The target is the glucose-specific phosphotransferase enzyme IIA component from Bacillota, a phosphate-relay protein in bacterial sugar uptake. Its site combines strands bearing hydrophobic and acidic side chains with neighbouring loops and short helices. The binder is a nanobody, with residues numbered sequentially along each chain. All structures and binding effects here come from computation rather than experiment.

Target sequence: MFDRWLKKKTEVVSPVKGVCIPLEQVKDSVFASKMLGDGFAVEPAEDLVSAPVAGKVVMLPATGHAVGIRTDKGVEVLIHIGIDTVELQGEGFECLVSKGDRVRCGDPLIEFDGALMKKKGLDMTIMVIFTEGYSGSPDASCYGKTVAMGEPLMTLD

Starting nanobody: QVQLVESGGGLVQAGGSLRLSCAASGSISSLDFMGWYRQAPGKQRDFLAVIRYTGSARYADSVKGRFTISRDNAKNTAYLQMNSLKVEDTAVYYCAAIPNVFSTRAYWGQGTQVTVSS

The predicted pose of the binder on its target:
């Protein structure tokens, strides 16, 4: 087994297949202004949201519209699914993990009912926000491109 | 259910300082994020600074080194110390707060005018 004494960068992958956009283009001023932290967003092409980082699930509201993961290096990452989707009070969301679970990049987290969301006219853009422990800037190379679920997008550190 | 009231605005000469306060009241068992924005006439509302309940703070590049955000958790009050003010800092300054990372709806104050004269 490879020794872990090397200083490894924490990988961030796309949580979903879709179009990667800068956080500033999200149609919600709280996210776009980075009040919660820096990050990126993906306009989803699919309904399964997967872990963008490895770590421990530390926050999982009963509504299922978001999940918080803490990496081994202490970065807190919020995955927020859609705009104003807390207001659905869990309708259309299914949690595939529990608080306390450990996840790897690409592990399933939450599935949403895309047909329901489209019928309701909801913006389902998925935000990946570094709410604590990150002081860098997201890599712009992915913006405007279609990305696959699990595709490496950037590293933290 | 939460009200935010800004104070401390006014007229100040370039190079001067002001300290803004944002007092939160109502059903406020926790407000994890408290922050400051500003809006000049005809401009978009700009992020300035945010501070978490833990004291961890983050700043827009445009104000780093000049502005300092702080908070008093016992009083549910956030402060923005603004030093080395410039004419371009003239704006209405708004306080915002978010209870936790899962609440995407922010509470906003009514704003306080800051005018920096040359």

Each trial mutates the parent, meaning the best design so far, and is compared with it.

The first trial puts proline in place of Val50 and asparagine in place of Arg58, both in the binder's CDR2, and isoleucine in place of Arg105 in CDR3. Predicted binding is weaker. Proline still rests against the target's Met35, but the shorter asparagine loses arginine's hydrogen bonds to the backbone of target Lys34 and Met35. Isoleucine, being uncharged, gives up the salt bridge to target Glu87. New hydrogen bonds elsewhere apparently fail to compensate.

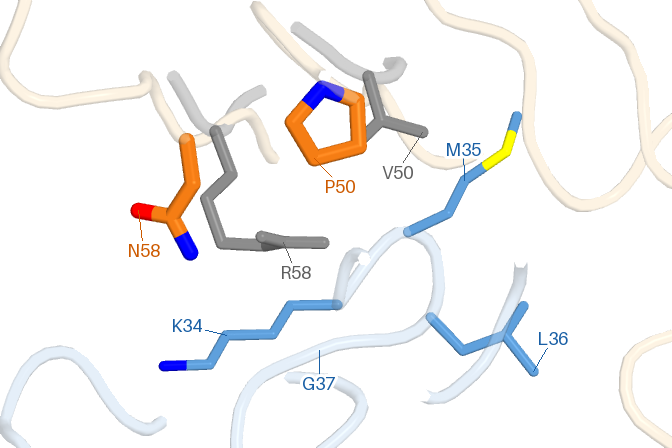
Asparagine in place of Arg58 and proline in place of Val50 near target Lys34 and Met35, with old side chains gray, new ones orange and target residues blue. Dashes in these pictures mark polar contacts in a single prediction; the text counts only contacts that most of the models share.

With leucine in place of Phe33 in CDR1 and glutamate in place of Arg52 in CDR2, the predicted effect is strongly negative. Leucine keeps the contacts with target Met35 and Leu36. Arg52, however, forms a salt bridge with target Glu132 and a hydrogen bond to the backbone of Thr131. Glutamate loses these and sets like charges close together, making repulsion a likely cause.

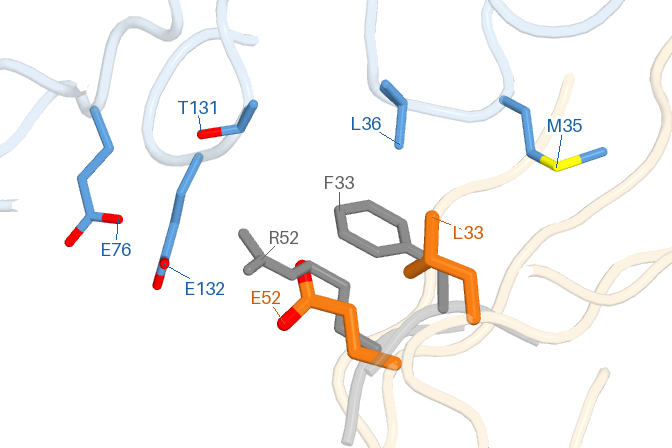
Leucine in place of Phe33 and glutamate in place of Arg52, with target Met35, Leu36 and Glu132.

Next come threonine in place of Ala57 and aspartate in place of Arg58, and predicted binding is much weaker. Neither side chain at binder position 57 makes lasting contact. Aspartate cannot donate arginine's hydrogen bonds to the target backbone and drops out of the interface, a plausible source of the loss.

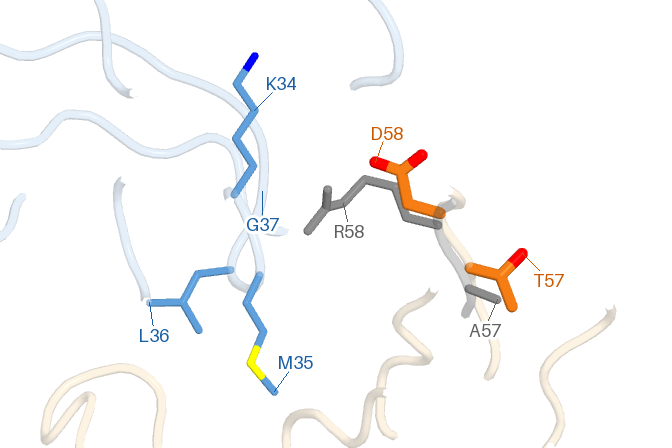
Aspartate in place of Arg58 and threonine in place of Ala57, beside target Lys34 through Gly37.

Two CDR3 mutations, leucine in place of Ile98 and methionine in place of Val101, make predicted binding stronger. The partners stay the same: target Val30, Met35 and Leu36 for position 98, and Met59, Leu78 and Thr131 for position 101. Nearby, the binder's Tyr37 gains hydrogen bonds to the backbone of target Ser33 and Met35, and its Ala106 meets Met35. Side chains without a branch next to the backbone may settle more easily onto this hydrophobic surface, although their separate contributions are unknown. This design becomes the parent.

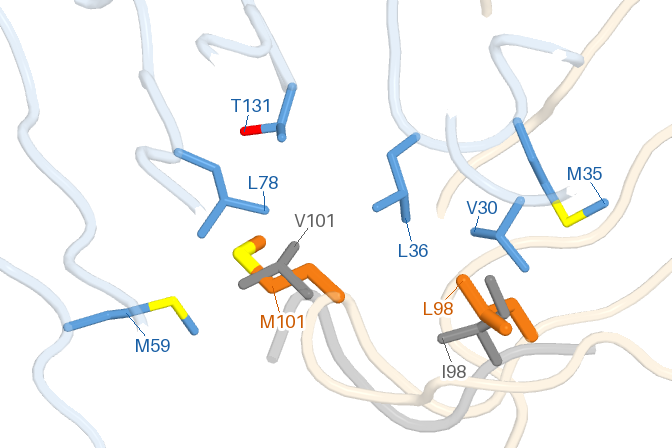
Methionine in place of Val101 and leucine in place of Ile98, with target Met35, Leu36, Met59 and Leu78.

Leucine in place of Phe33, now with serine in place of Met101, has a large negative predicted effect. Position 33 keeps its contact with target Leu36. Small, polar serine only grazes Leu36 and Leu78, whereas methionine lies against Met59, Leu78 and Thr131. Lost hydrophobic burial is a reasonable explanation, though the leucine may also contribute.

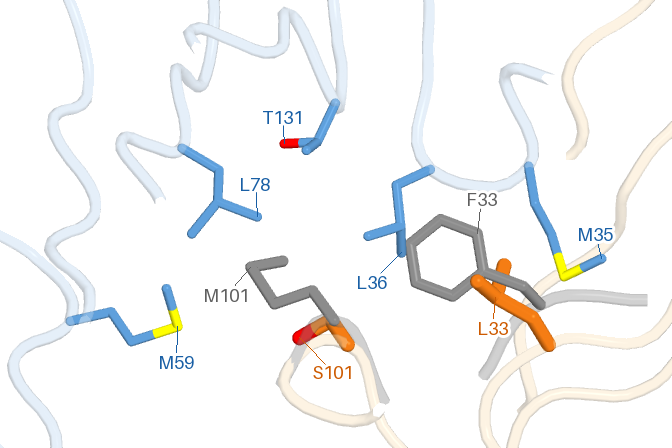
Serine in place of Met101 and leucine in place of Phe33, with target Leu36, Met59 and Leu78.

When the binder takes threonine in place of Ser56 and tyrosine in place of Phe102, predicted binding weakens. Threonine retains the hydrogen bond to target Glu132, and the CDR3 ring still sits against target Met59, Pro61, His65 and Ala66. The contacts do not explain this result.

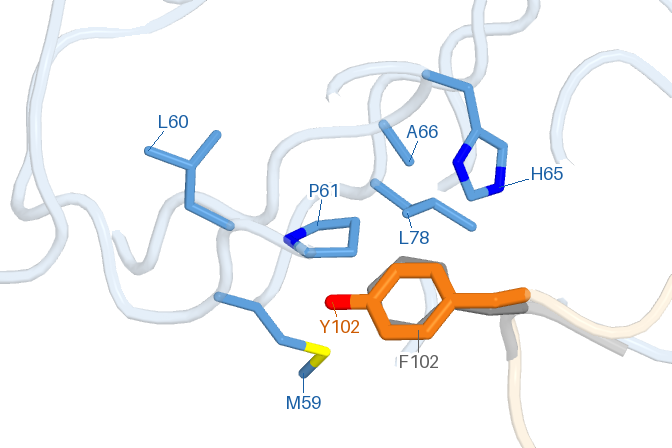
Tyrosine in place of Phe102, among target Met59, Pro61, His65 and Ala66.

For tyrosine in place of Arg58, lysine in place of Thr104 and proline in place of Ala106, the predicted effect is positive. Tyrosine trades arginine's backbone bonds at target Lys34 and Met35 for hydrogen bonds to Asp38 and the backbone of Gly136, and lies against Asp38, Tyr134 and Ser135. In CDR3, lysine forms a salt bridge with target Glu87, which threonine only brushes, while proline adds target Val30 to the existing Met35 contact. The binder's Arg52 also gains a salt bridge with target Glu76, and its Ser56 shifts its hydrogen bond from Glu132 to the backbone of Gly133. Any of the mutations could contribute, and all three pass into the new parent.

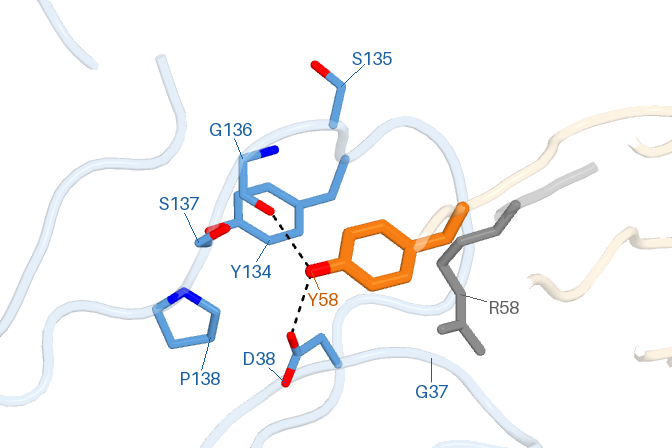
Tyrosine in place of Arg58, with target Asp38, Tyr134, Ser135 and Gly136.

Lysine in place of Arg52 and phenylalanine in place of Thr54, both in CDR2, leave predicted binding far weaker. Lysine keeps the salt bridge to target Glu132 and bonds to the backbone of Thr131, but loses Glu76. Arginine's broad, forked tip probably spans the acids better than a single amino group can. Phenylalanine also gives up threonine's contact with Glu132.

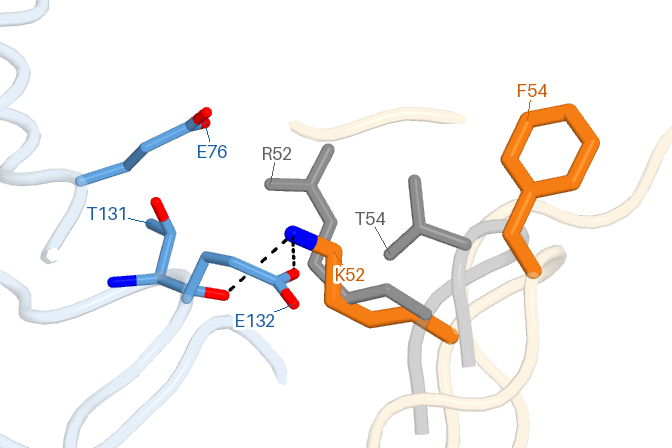
Lysine in place of Arg52 and phenylalanine in place of Thr54, with target Glu76, Thr131 and Glu132.

The pairing of glycine in place of Ala57 with tyrosine in place of Phe102 has a strongly negative predicted effect. Phenylalanine touches target Met59, Pro61, His65, Ala66 and His80, but here tyrosine keeps only Met59. Its hydroxyl may suit this pocket poorly, which would fit the earlier tyrosine variant too. Glycine loses a faint contact with target Tyr134 and could loosen CDR2, where the neighbouring Tyr58 lets go of target Asp38.

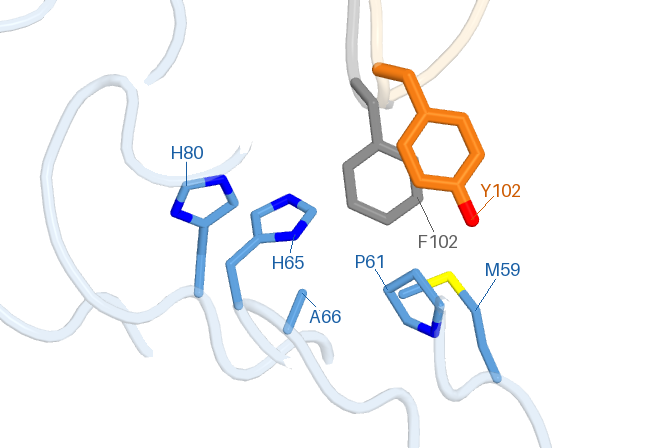
Tyrosine in place of Phe102, with target Met59, Pro61, His65, Ala66 and His80.

With glycine in place of Tyr58, tryptophan in place of Leu98 and valine in place of Met101, predicted binding falls far below the parent's. The binder cannot be placed reliably, so its new contacts are unknown. Glycine removes the ring that engages target Asp38 and Tyr134, tryptophan may crowd Met35 and Leu36, and valine shortens the side chain facing Met59 and Leu78.

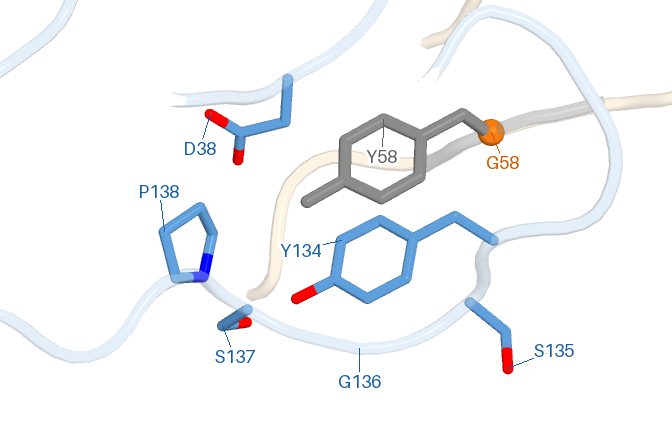
Glycine in place of Tyr58, overlaid on the parent's pose beside target Asp38 and Tyr134 through Pro138.

Tryptophan in place of Met101 together with arginine in place of Lys104 gives weaker predicted binding. Tryptophan keeps target Met59 and Leu78, leaves Leu36, and spreads onto Pro61, His65, Ala66 and His80, the surface used by the binder's Phe102 in the parent. Arginine pairs with target Asp84 instead of Glu87. Meanwhile, binder Arg52 loses Glu76 and binder Tyr58 loses Tyr134 and Ser135, suggesting that a wider local contact can come at the expense of the fit elsewhere.

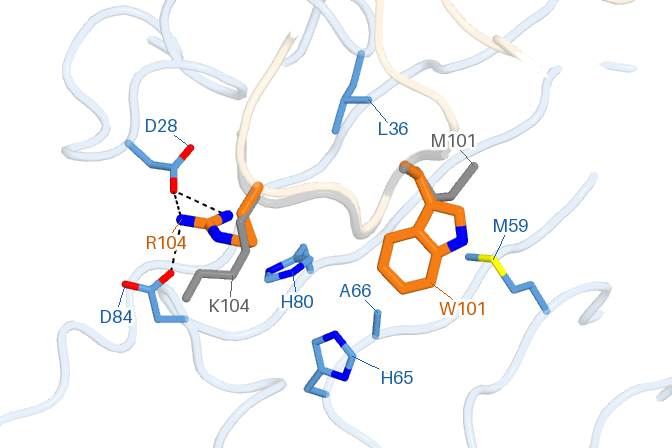
Tryptophan in place of Met101 and arginine in place of Lys104, with target Met59, His65, His80 and Asp84.

Another trial combines alanine in place of Val50 with lysine in place of Arg52, and the predicted effect is large and negative. Position 50 makes only glancing contact with the target in either form. Lysine again holds target Glu132 and misses Glu76. The repetition supports a preference for arginine, although lysine is never tested alone.

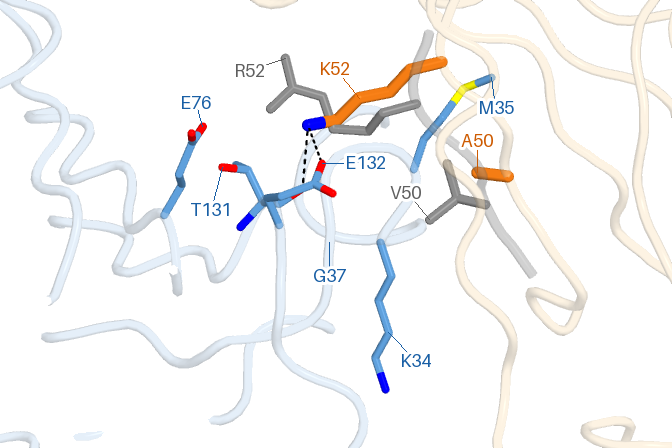
Lysine in place of Arg52 and alanine in place of Val50, with target Met35, Glu76 and Glu132.

Lysine in place of Ser56 and isoleucine in place of Pro106 weaken predicted binding. Lysine touches target Glu132 without forming a salt bridge and loses serine's hydrogen bond to the Gly133 backbone. Isoleucine keeps target Val30 but leaves Met35. The binder's links to Glu76 and Asp38 also disappear, so the cost may be spread across the interface.

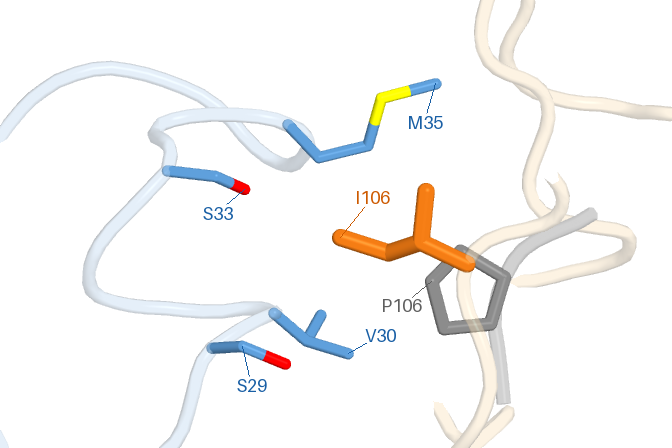
Isoleucine in place of Pro106, near target Val30, Ser33 and Met35.

Given valine in place of Ser56 and methionine in place of Ala57, the design has much weaker predicted binding. Valine stays against target Glu132 but has no hydroxyl, and the bond to Gly133 is lost. Methionine finds no stable partner. Binder Arg52 and Tyr58 also lose contacts, perhaps because the larger side chains shift CDR2.

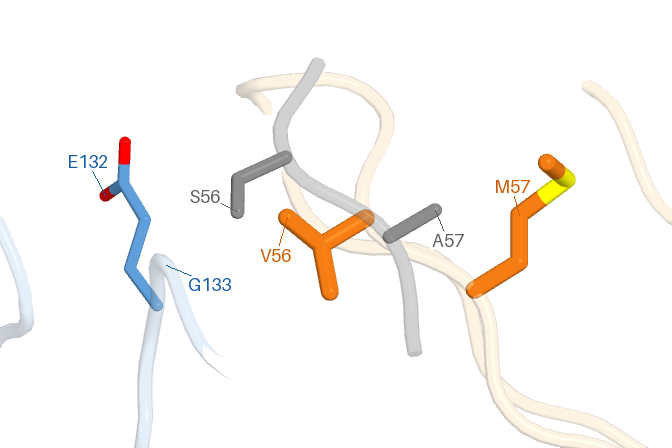
Valine in place of Ser56 and methionine in place of Ala57, beside target Glu132 and Gly133.

Glutamate in place of Tyr58 plus tyrosine in place of Leu98 has a sharply negative predicted effect. No dependable binding arrangement emerges. Judging from the parent, glutamate would bring negative charge near target Asp38, and tyrosine would press a bulky ring against Met35 and Leu36.

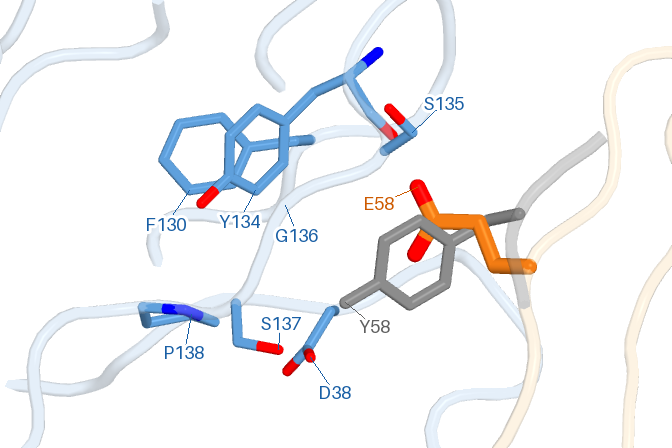
Glutamate in place of Tyr58, with target Asp38, Tyr134 and Ser135.

The best design overall carries Tyr58, Leu98, Met101, Lys104 and Pro106, from the fourth and seventh trials. Its predicted binding is much stronger than that of the starting nanobody, and its interface is modelled with confidence.

Final sequence: QVQLVESGGGLVQAGGSLRLSCAASGSISSLDFMGWYRQAPGKQRDFLAVIRYTGSAYYADSVKGRFTISRDNAKNTAYLQMNSLKVEDTAVYYCAALPNMFSKRPYWGQGTQVTVSS

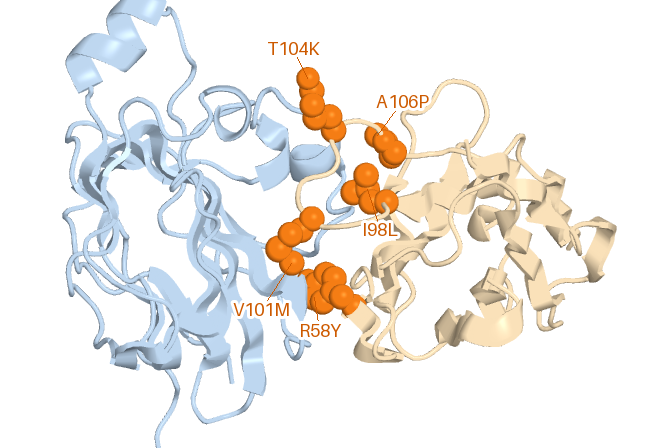
The final complex, with the target pale blue, the binder pale orange and side chains that differ from the start as orange spheres.

The predictions favor a binder that covers this target's hydrophobic patches and pairs with the acids around them. Target Val30, Met35 and Leu36 are covered by the binder's Phe33, Tyr37, Leu98 and Pro106, helped by Ala96 and Trp108. Target Met59 and Leu78 suit a flexible hydrophobic side chain such as methionine at binder position 101, while the pocket around Pro61, His65 and His80 suits phenylalanine at 102. On the polar side, the preferred binder residues are arginine at 52 for Glu76 and Glu132, lysine at 104 for Glu87, serine at 56 for the Gly133 backbone, and tyrosine at 58 for Asp38 and the loop around Tyr134.

Since every trial combines mutations, the cautions are inferences. The predictions argue against acids at binder positions 52 and 58, lysine at 52, larger side chains at 56, aromatic bulk at 98, serine or tryptophan at 101, and an added hydroxyl at 102.